# Designing a minibinder against an HTH LytTR-type domain

An exposed protein strand poses a chemical problem: its backbone groups can hydrogen-bond to water, so a binder that covers them must offer replacements. On this target, an HTH LytTR-type domain-containing protein from Bacillota, such a strand lay near both charged and hydrophobic side chains.

Target sequence: MKINILIDKILSRDEVEIKVCPENVNLGHDLESYIRQISKLTVINTKNDSKIKVNINDILKFQSEGHMCCVEMKSKELYLINKRLKEIEGLNYKSFVKINNQTIINLNEVKEFSSAPNARLEVILSDGSFHFVNRHYVKIIKERLL

Starting 75-residue minibinder: MPPHERRVPVTVPYRGRRLTVRIPARLRRPFWAYRREEGMAVRIERRRGRLYVQASVRDGDRWIKSRPYRVEPVQ

In silico complex, binder last:
Amino acid sequence: MKINILIDKILSRDEVEIKVCPENVNLGHDLESYIRQISKLTVINTKNDSKIKVNINDILKFQSEGHMCCVEMKSKELYLINKRLKEIEGLNYKSFVKINNQTIINLNEVKEFSSAPNARLEVILSDGSFHFVNRHYVKIIKERLL
Amino acid sequence: MPPHERRVPVTVPYRGRRLTVRIPARLRRPFWAYRREEGMAVRIERRRGRLYVQASVRDGDRWIKSRPYRVEPVQ
């Protein structure tokens, strides 16, 4: 695959233009998702209350914790983010999907899933943790992983 | 103590391999199973007392469903 980078002075610094042929539309969507995924989030180190930036791709899951969310890293480090679960969902990361009222998971970290009672899914993440996907979210999970 | 839901193993032929999937003994609705490492994505359902598997196969940028094929529970 040949990759060209064109510097276009008419684009603002907040703009990126991705050009692909018609057969590569999904590649274009993957590149957009990658650019969004290299974005960093500001989280709070609970040990010293300092703010640090973490790479989205290193996050395993978000879990609601009062008016904030707990951010669990793939390294098993825990942070807080001053956002409610609804606000995390609103960041629109394609790799992250809400699975119930308390949890958003990283789909790239799903090792397996299978059907569970009451039209749910059982999901096992890369760290071996187990989660139920509520009925409302099952279709989205299947669409993005199957 | 009785179990809440009994599961039985089913051997699923998949891409030249034989994979074991544990499904409810009384399967009332379609059962989905996905395993990233094995590249497996299947839908299992009961039709008139028999078990059928429909595999999802990656073809380029999308998933294509196989024709359903019959499977048997492991004895």

All structures and effects described here came from a structural model and remain plausible but untested predictions.

At the start, the binder's third strand and the following loop, Phe31 to Arg36, ran along target residues Lys111 to Ser115. Each variant was built on, and compared with, the best design so far, called the working design. Mutated positions always belong to the binder.

## 1. Trp63 to Leu

Trp63, on the binder's sixth strand, rested against target Leu146 and hydrogen-bonded to its backbone. With Leu there, the variant was expected to be a much weaker binder and was set aside. No reliable binding arrangement emerged. Leu is hydrophobic but probably could not replace the broad indole ring and its NH donor.

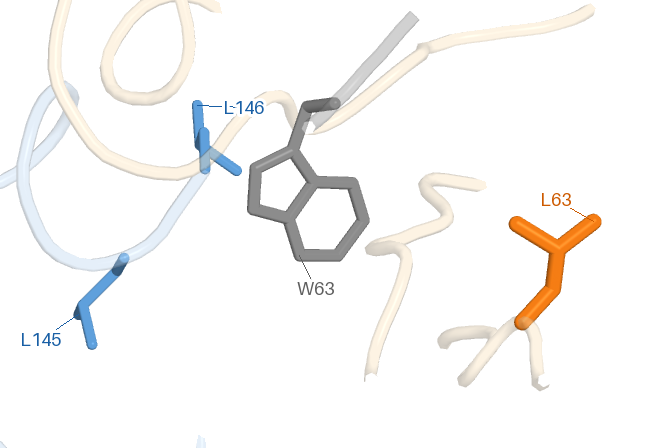
Trp63 to Leu on the earlier pose beside target Leu145 and Leu146, with the old side chain gray, the new one orange and target residues blue. Here and below, any dashes link polar atoms that lie close in one sampled model; some don't hold up in repeat predictions, and the text doesn't count them.

## 2. Pro30 to Ala, Phe31 to Lys, Arg35 to Leu, Ala41 to Gly

Phe31 lay against target Ser114 and Ser115. The others made only glancing contacts with the target: loop residue Pro30 with Ser115, Arg35 with Lys111 and Glu112, and fourth-strand Ala41 with Leu146.

This combination was expected to be a weaker binder and was not kept. The binder shifted, Lys31 hydrogen-bonded to the target's Ser115 backbone, and Leu35 met target Glu112. Binder Trp32 lost target Leu146, and binder Arg7 lost its bonds to target Ser115 and Glu122. No single mutation could be blamed.

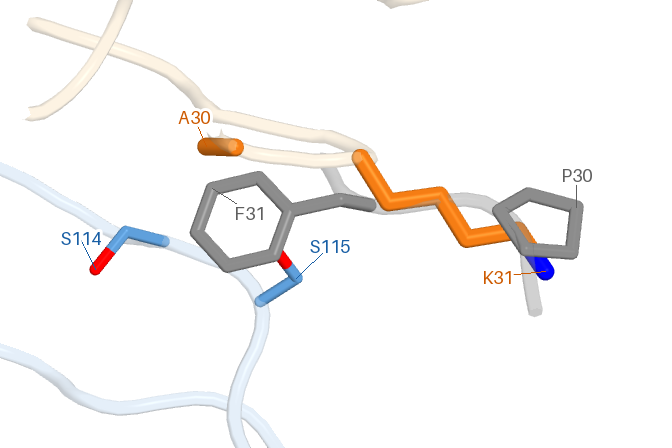
Phe31 to Lys and Pro30 to Ala, with target Ser114 and Ser115.

## 3. Arg29 to Asp, Phe31 to Lys, Arg35 to Phe, Asp61 to Gln

Loop residue Arg29 grazed target Asn118 and Ala119, Phe31 and Arg35 lay along the target strand, and Asp61 had no lasting partner. The variant was expected to bind far more weakly and could not be placed with confidence. Altered charges and the loss of Phe31's ring were possible, inseparable causes.

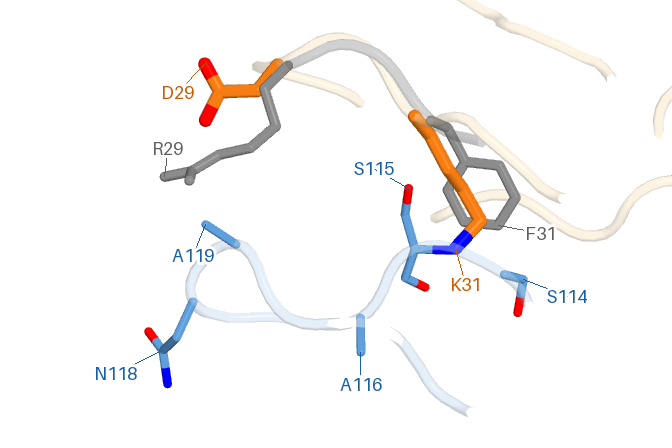
Phe31 to Lys and Arg29 to Asp on the earlier pose, near target Ser114, Ser115, Asn118 and Ala119.

## 4. Trp63 to Ile

Ile replaced the ring that covered target Leu146 and bonded to its backbone. A much weaker binder was expected, with no dependable pose. Together with the Leu result, this suggested that hydrophobicity alone was insufficient at position 63.

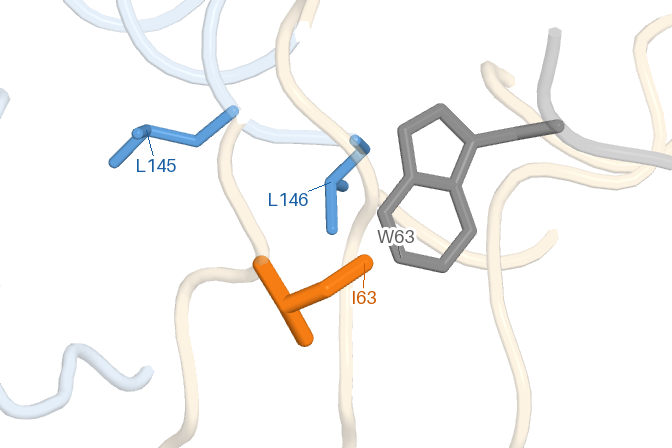
Trp63 to Ile on the earlier pose, beside target Leu145 and Leu146.

## 5. Trp32 to Asn

Trp32 hydrogen-bonded through its backbone to target Ser115 and pressed against target Lys142 and Leu146. The Asn variant was expected to be a far weaker binder, and its position on the target was uncertain. Asn offers the same backbone groups, so the likely loss was the large ring, which could shelter Leu146 and the hydrocarbon part of Lys142.

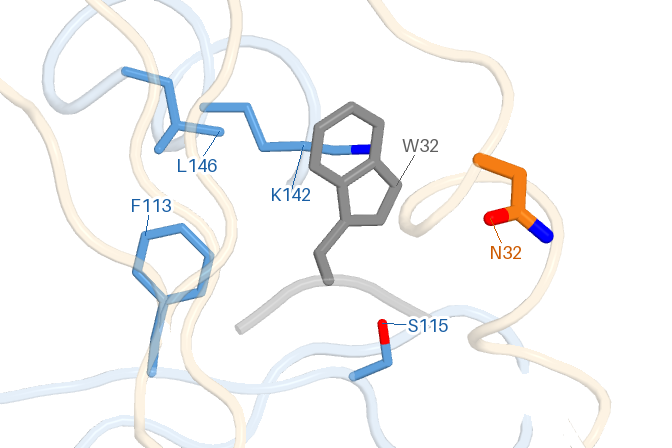
Trp32 to Asn on the earlier pose, with target Phe113, Ser115, Lys142 and Leu146.

## 6. Ala41 to Gly

Ala41, on the fourth strand, only brushed target Leu146. Removing its methyl group gave what was expected to be a much stronger binder, and this became the working design.

Gly41 still just reached Leu146. Binder Ala33 now settled against target Ser114, while binder Arg7 gave up its hydrogen bond to target Ser115 and its salt bridge to target Glu122. The strands may have seated slightly differently, but the contacts did not explain so large a gain.

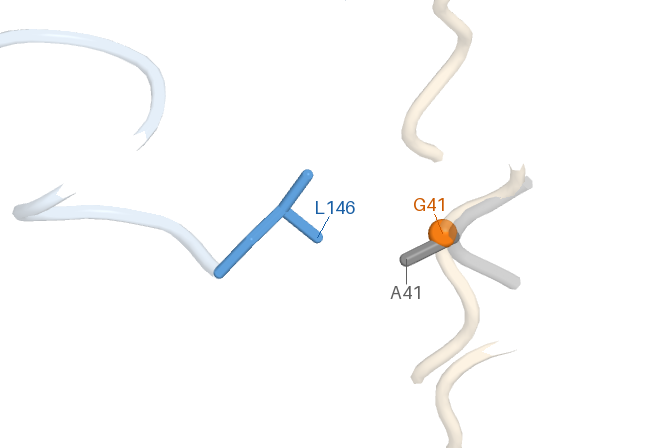
Ala41 to Gly, beside target Leu146.

## 7. Met1 to Ala, Trp32 to Asp, Arg36 to Lys, Asp59 to Arg

In the working design, Met1 touched target Pro117, Asp59 grazed target Lys9, and Trp32 bridged target Ser115, Lys142 and Leu146. Arg36 hydrogen-bonded to the target backbone at Leu107, Val110 and Lys111, and lay against Asn108 and Lys111.

The variant was expected to be a much weaker binder, and no convincing complex formed. A small polar residue at position 32 echoed the Asn result, although the other mutations may have contributed.

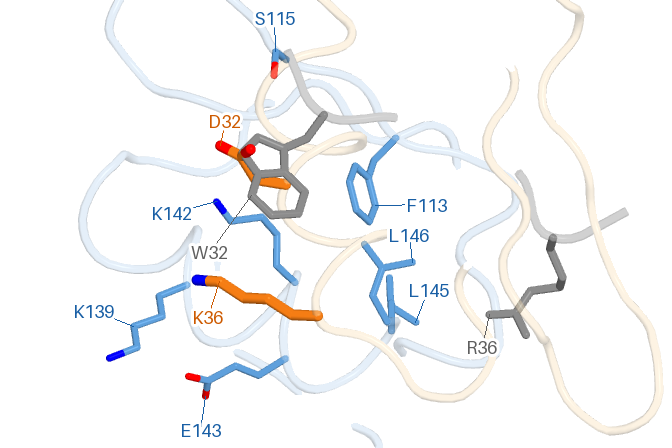
Arg36 to Lys and Trp32 to Asp on the earlier pose, with target residues including Phe113, Ser115, Lys142 and Leu146.

## 8. Ala33 to Gly, Tyr34 to Phe, Gly41 to Ala, Val53 to Ala

Ala33 rested on target Ser114. Tyr34 paired its backbone with target Phe113 and contacted that residue along with Val110, Glu112, Leu145 and Leu146. Gly41 skimmed target Leu146, and fifth-strand Val53 had no steady contact with the target.

Expected to be a stronger binder, this variant became the working design, with all four mutations carried forward. Phe34 kept the backbone pairing and its contacts with Glu112, Phe113 and Leu146. Gly33 made only light contact, the restored Ala41 now sat against Leu146, and binder Trp63 no longer packed against target Leu145. Removing Tyr's hydroxyl may have suited the hydrophobic surroundings, but no mutation could be credited alone. The return of Ala41 suggested that the preference there depended on other residues.

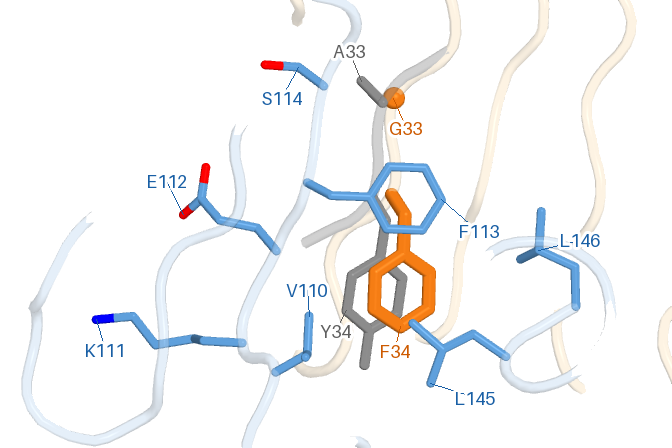
Tyr34 to Phe and Ala33 to Gly, with target Val110 through Ser114, Leu145 and Leu146.

## 9. His4 to Arg, Leu27 to Arg, Glu37 to Asp, Val74 to Glu

None of these loop residues had a steady target partner. The variant was expected to be a far weaker binder and was dropped.

Arg4 formed a salt bridge with target Glu122 and contacted target Ile124 and Phe130. However, the binder moved, separating its Phe31, Trp32 and Phe34 from target Ser115, Leu146 and Glu112, respectively. The new peripheral contacts apparently did not repay those central losses.

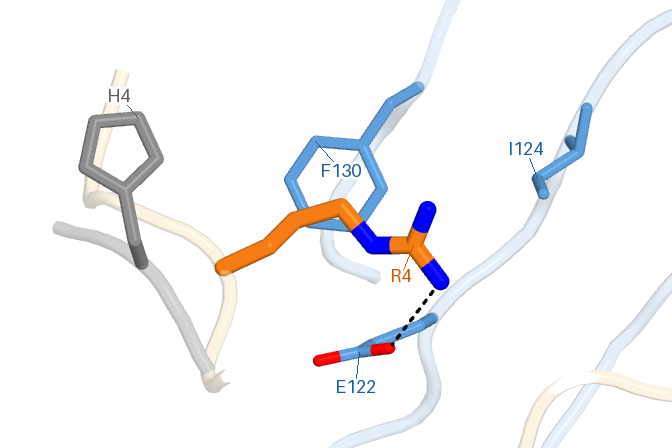
His4 to Arg, with the old binder laid onto the new pose near target Glu122, Ile124 and Phe130.

## 10. Thr11 to Ser, Trp32 to Tyr, Gly33 to Arg, Arg36 to Phe

Thr11 made no lasting contact, and Gly33 lightly touched target Phe113 and Ser114. Trp32 reached target Lys142 and Leu146, while Arg36 held the target backbone around Val110. The expectation was a much weaker binder, with no trustworthy pose. Phe lacks Arg's side-chain donors, and Arg33 may have crowded the strand pairing, so Tyr32 could not be judged separately.

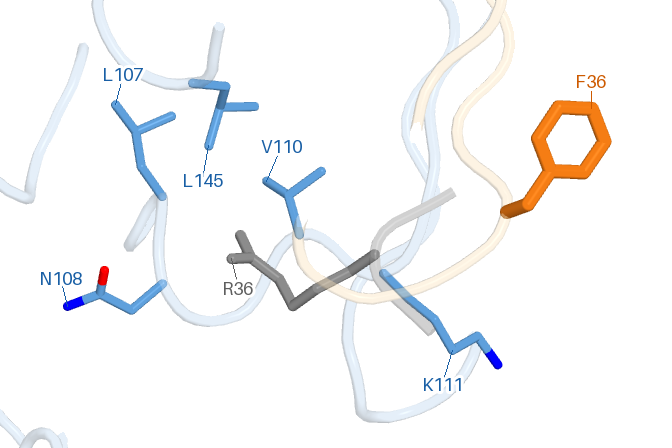
Arg36 to Phe on the earlier pose, with target Leu107, Asn108, Val110, Lys111 and Leu145.

## 11. Arg36 to Met

Arg36, in the loop after the third strand, bonded to the backbone of target Leu107, Val110 and Lys111. With Met in its place, the design was expected to be a much weaker binder.

Met36 kept the backbone pairing and packing with Lys111 but lost Leu107, Asn108 and Val110. Met is long and flexible like Arg, so the probable deficit was the guanidinium group, which can donate hydrogen bonds to several carbonyl oxygens at once.

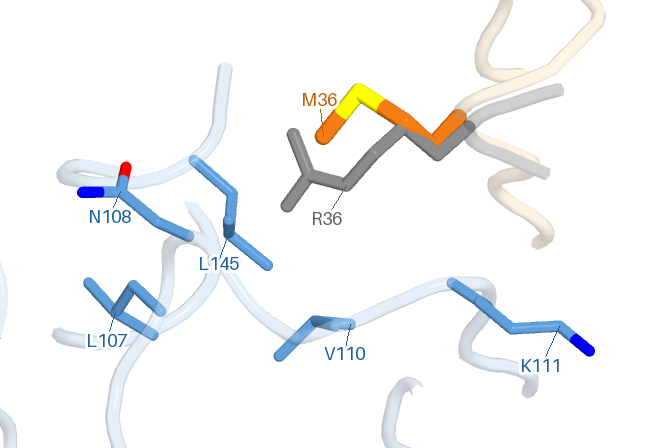
Arg36 to Met, with target Leu107, Asn108, Val110, Lys111 and Leu145.

## 12. Arg35 to Lys

Arg35, on the third strand, lay against target Glu112. The Lys variant was expected to bind about equally well, and the working design kept Arg. Lys35 made the same contact, probably because it preserved a long, positive side chain beside the acidic residue.

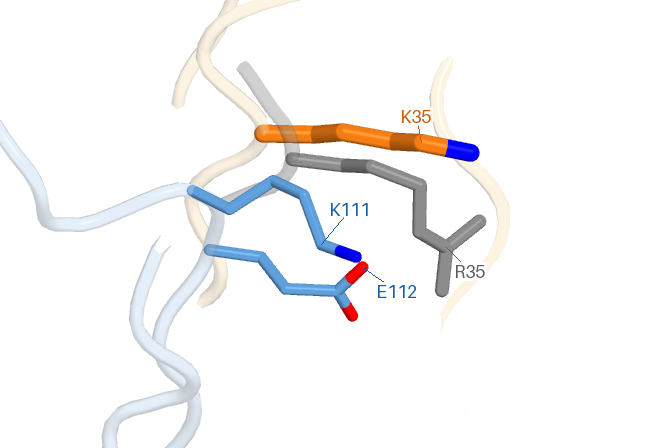
Arg35 to Lys, beside target Lys111 and Glu112.

## 13. Phe31 to Leu, Gly33 to Thr, Arg36 to Leu, Asp61 to Val

Phe31 covered target Ser114 and Ser115, Gly33 skimmed Phe113 and Ser114, Arg36 held the backbone near Val110, and Asp61 touched target Ile7. Together the mutations were expected to make a far weaker binder.

The binder adopted a different pose, with Leu31 hydrogen-bonded to target Ser114 and Thr33 paired with target Phe113. Leu36 and Val61 had no stable partners. Losing Arg36 plausibly contributed, given the Met result.

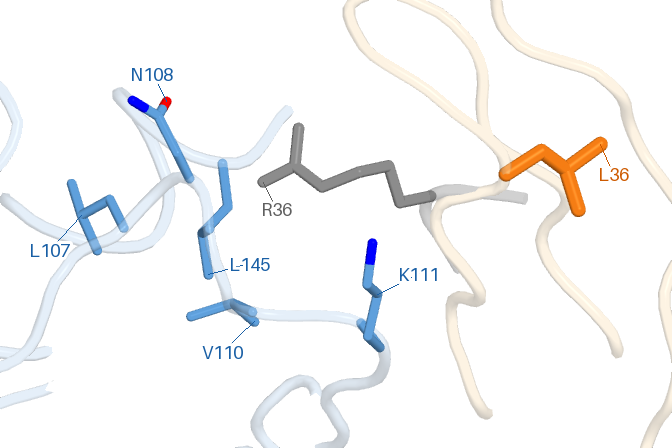
Arg36 to Leu, with target Leu107, Asn108, Val110, Lys111 and Leu145.

## 14. Tyr14 to Trp, Gly33 to Ala, Ala53 to Val, Tyr69 to Phe

Of these residues, only Gly33 reached the target, lightly, at Phe113 and Ser114. This variant was expected to be a much weaker binder and found no reliable pose. The contacts offered no explanation, especially as Ala33 and Val53 had been present in earlier working designs. The binder's own packing may have been disturbed.

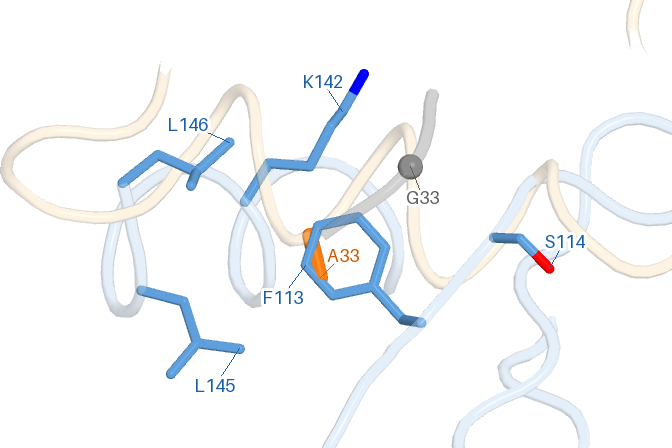
Gly33 to Ala on the earlier pose, with target Phe113, Ser114, Lys142, Leu145 and Leu146.

## 15. Phe31 to His

Phe31 spread its ring over target Ser114 and Ser115. His was expected to leave binding essentially unchanged, so Phe stayed. His31 retained only the Ser115 contact, suggesting that a smaller, more polar ring sufficed against this polar surface.

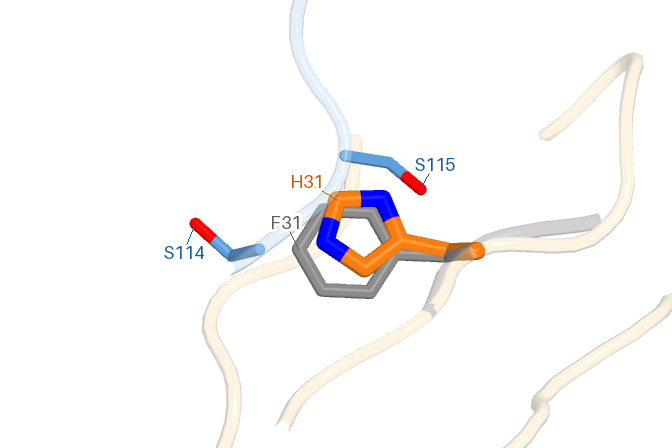
Phe31 to His, beside target Ser114 and Ser115.

## 16. Arg7 to His, Arg29 to Phe, Phe34 to Tyr, Arg35 to Asn

Arg7 grazed target Ser115 and Pro117, and Arg29 grazed Asn118 and Ala119. Phe34 contacted target Glu112, Phe113 and Leu146, and Arg35 lay on Glu112. A far weaker binder was expected, and the placement was uncertain. Earlier designs had accommodated Tyr34, so the lost arginines were plausible causes, though none was isolated.

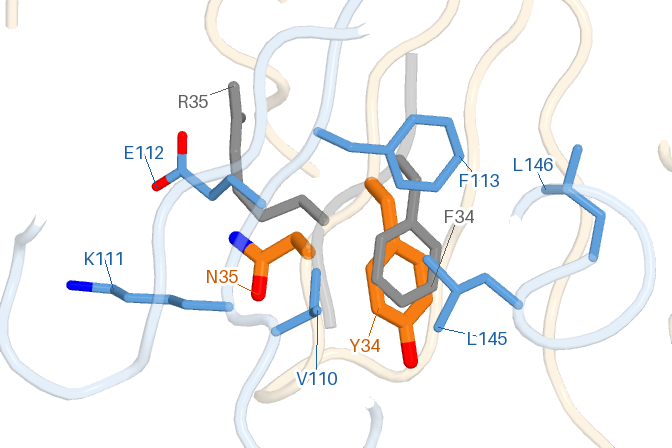
Phe34 to Tyr and Arg35 to Asn on the earlier pose, with target Val110 through Phe113, Leu145 and Leu146.

## 17. Arg35 to Tyr

Tyr replaced the flexible, charged side chain that rested on target Glu112. The variant was expected to be a much weaker binder.

Tyr35 hydrogen-bonded to Glu112 and also contacted target Lys111, while binder Arg7 gained salt bridges to target Glu112 and Glu122. But the binder shifted, and its Trp32 lost the backbone hydrogen bonds to target Ser115. Broken strand pairing probably outweighed the additions.

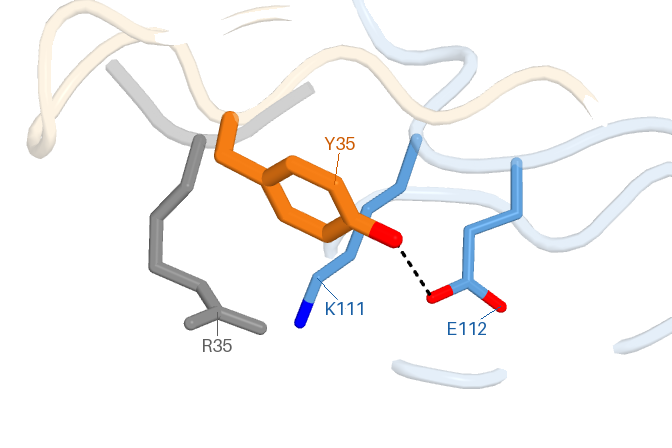
Arg35 to Tyr, with the old binder laid onto the new pose beside target Lys111 and Glu112.

## 18. Arg35 to Ala

Here the side chain lying on target Glu112 was cut back to a methyl group. The result was expected to be a far weaker binder. Ala35 merely brushed target Lys111, the pose moved, and binder Asp61 left target Ile7. With the Lys and Tyr results, this suggested that length and positive charge helped position the binder, although no salt bridge was modelled for Arg35.

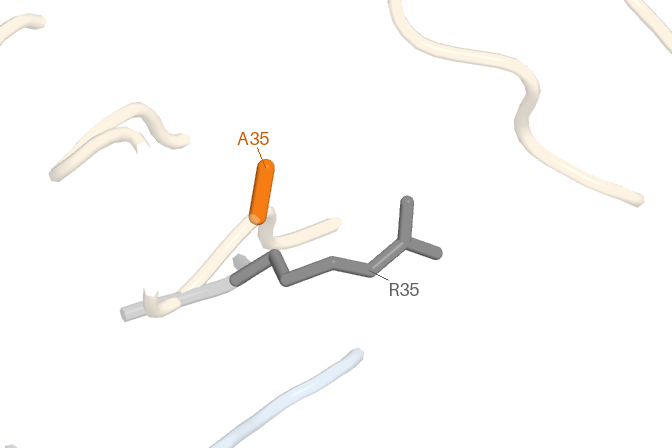
Arg35 to Ala, with the old binder laid onto the new pose and no target residue near enough to draw.

## The final design

Variant 8 was the best overall. It had a confidently modelled interface and was expected to be a much stronger binder than the start. Position 41 had returned to Ala, leaving Ala33 to Gly, Tyr34 to Phe and Val53 to Ala as the net mutations.

Final sequence: MPPHERRVPVTVPYRGRRLTVRIPARLRRPFWGFRREEGMAVRIERRRGRLYAQASVRDGDRWIKSRPYRVEPVQ

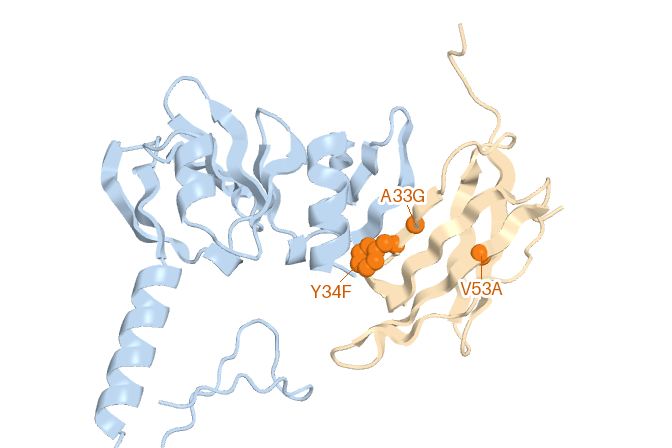
The final complex, with the target pale blue, the binder pale orange and side chains that differ from the start shown as orange spheres.

## What this target wants from a binder

The predictions favored a binder strand paired with the target backbone, with positions 32, 34 and 36 facing target Ser115, Phe113 and Lys111. Around target Leu146 they favored large aromatic side chains: Trp32, Phe34 (or Tyr in earlier designs), and Trp63, which finally hydrogen-bonded to the target's Leu145 backbone.

Position 36 was best served by Arg, bonding to the backbone of target Leu107 and Val110. Position 35 favored Arg or Lys beside target Glu112, and position 31 accepted Phe or His. Positions 33 and 41 were small in every working design, with the choice of Gly or Ala apparently depending on context.

The predictions disfavored a small polar residue at 32, aliphatic residues at 63, removing Arg's donors at 36, and Tyr or Ala at 35. They also weighed against new contacts gained at the cost of the central strand pairing or its aromatic packing.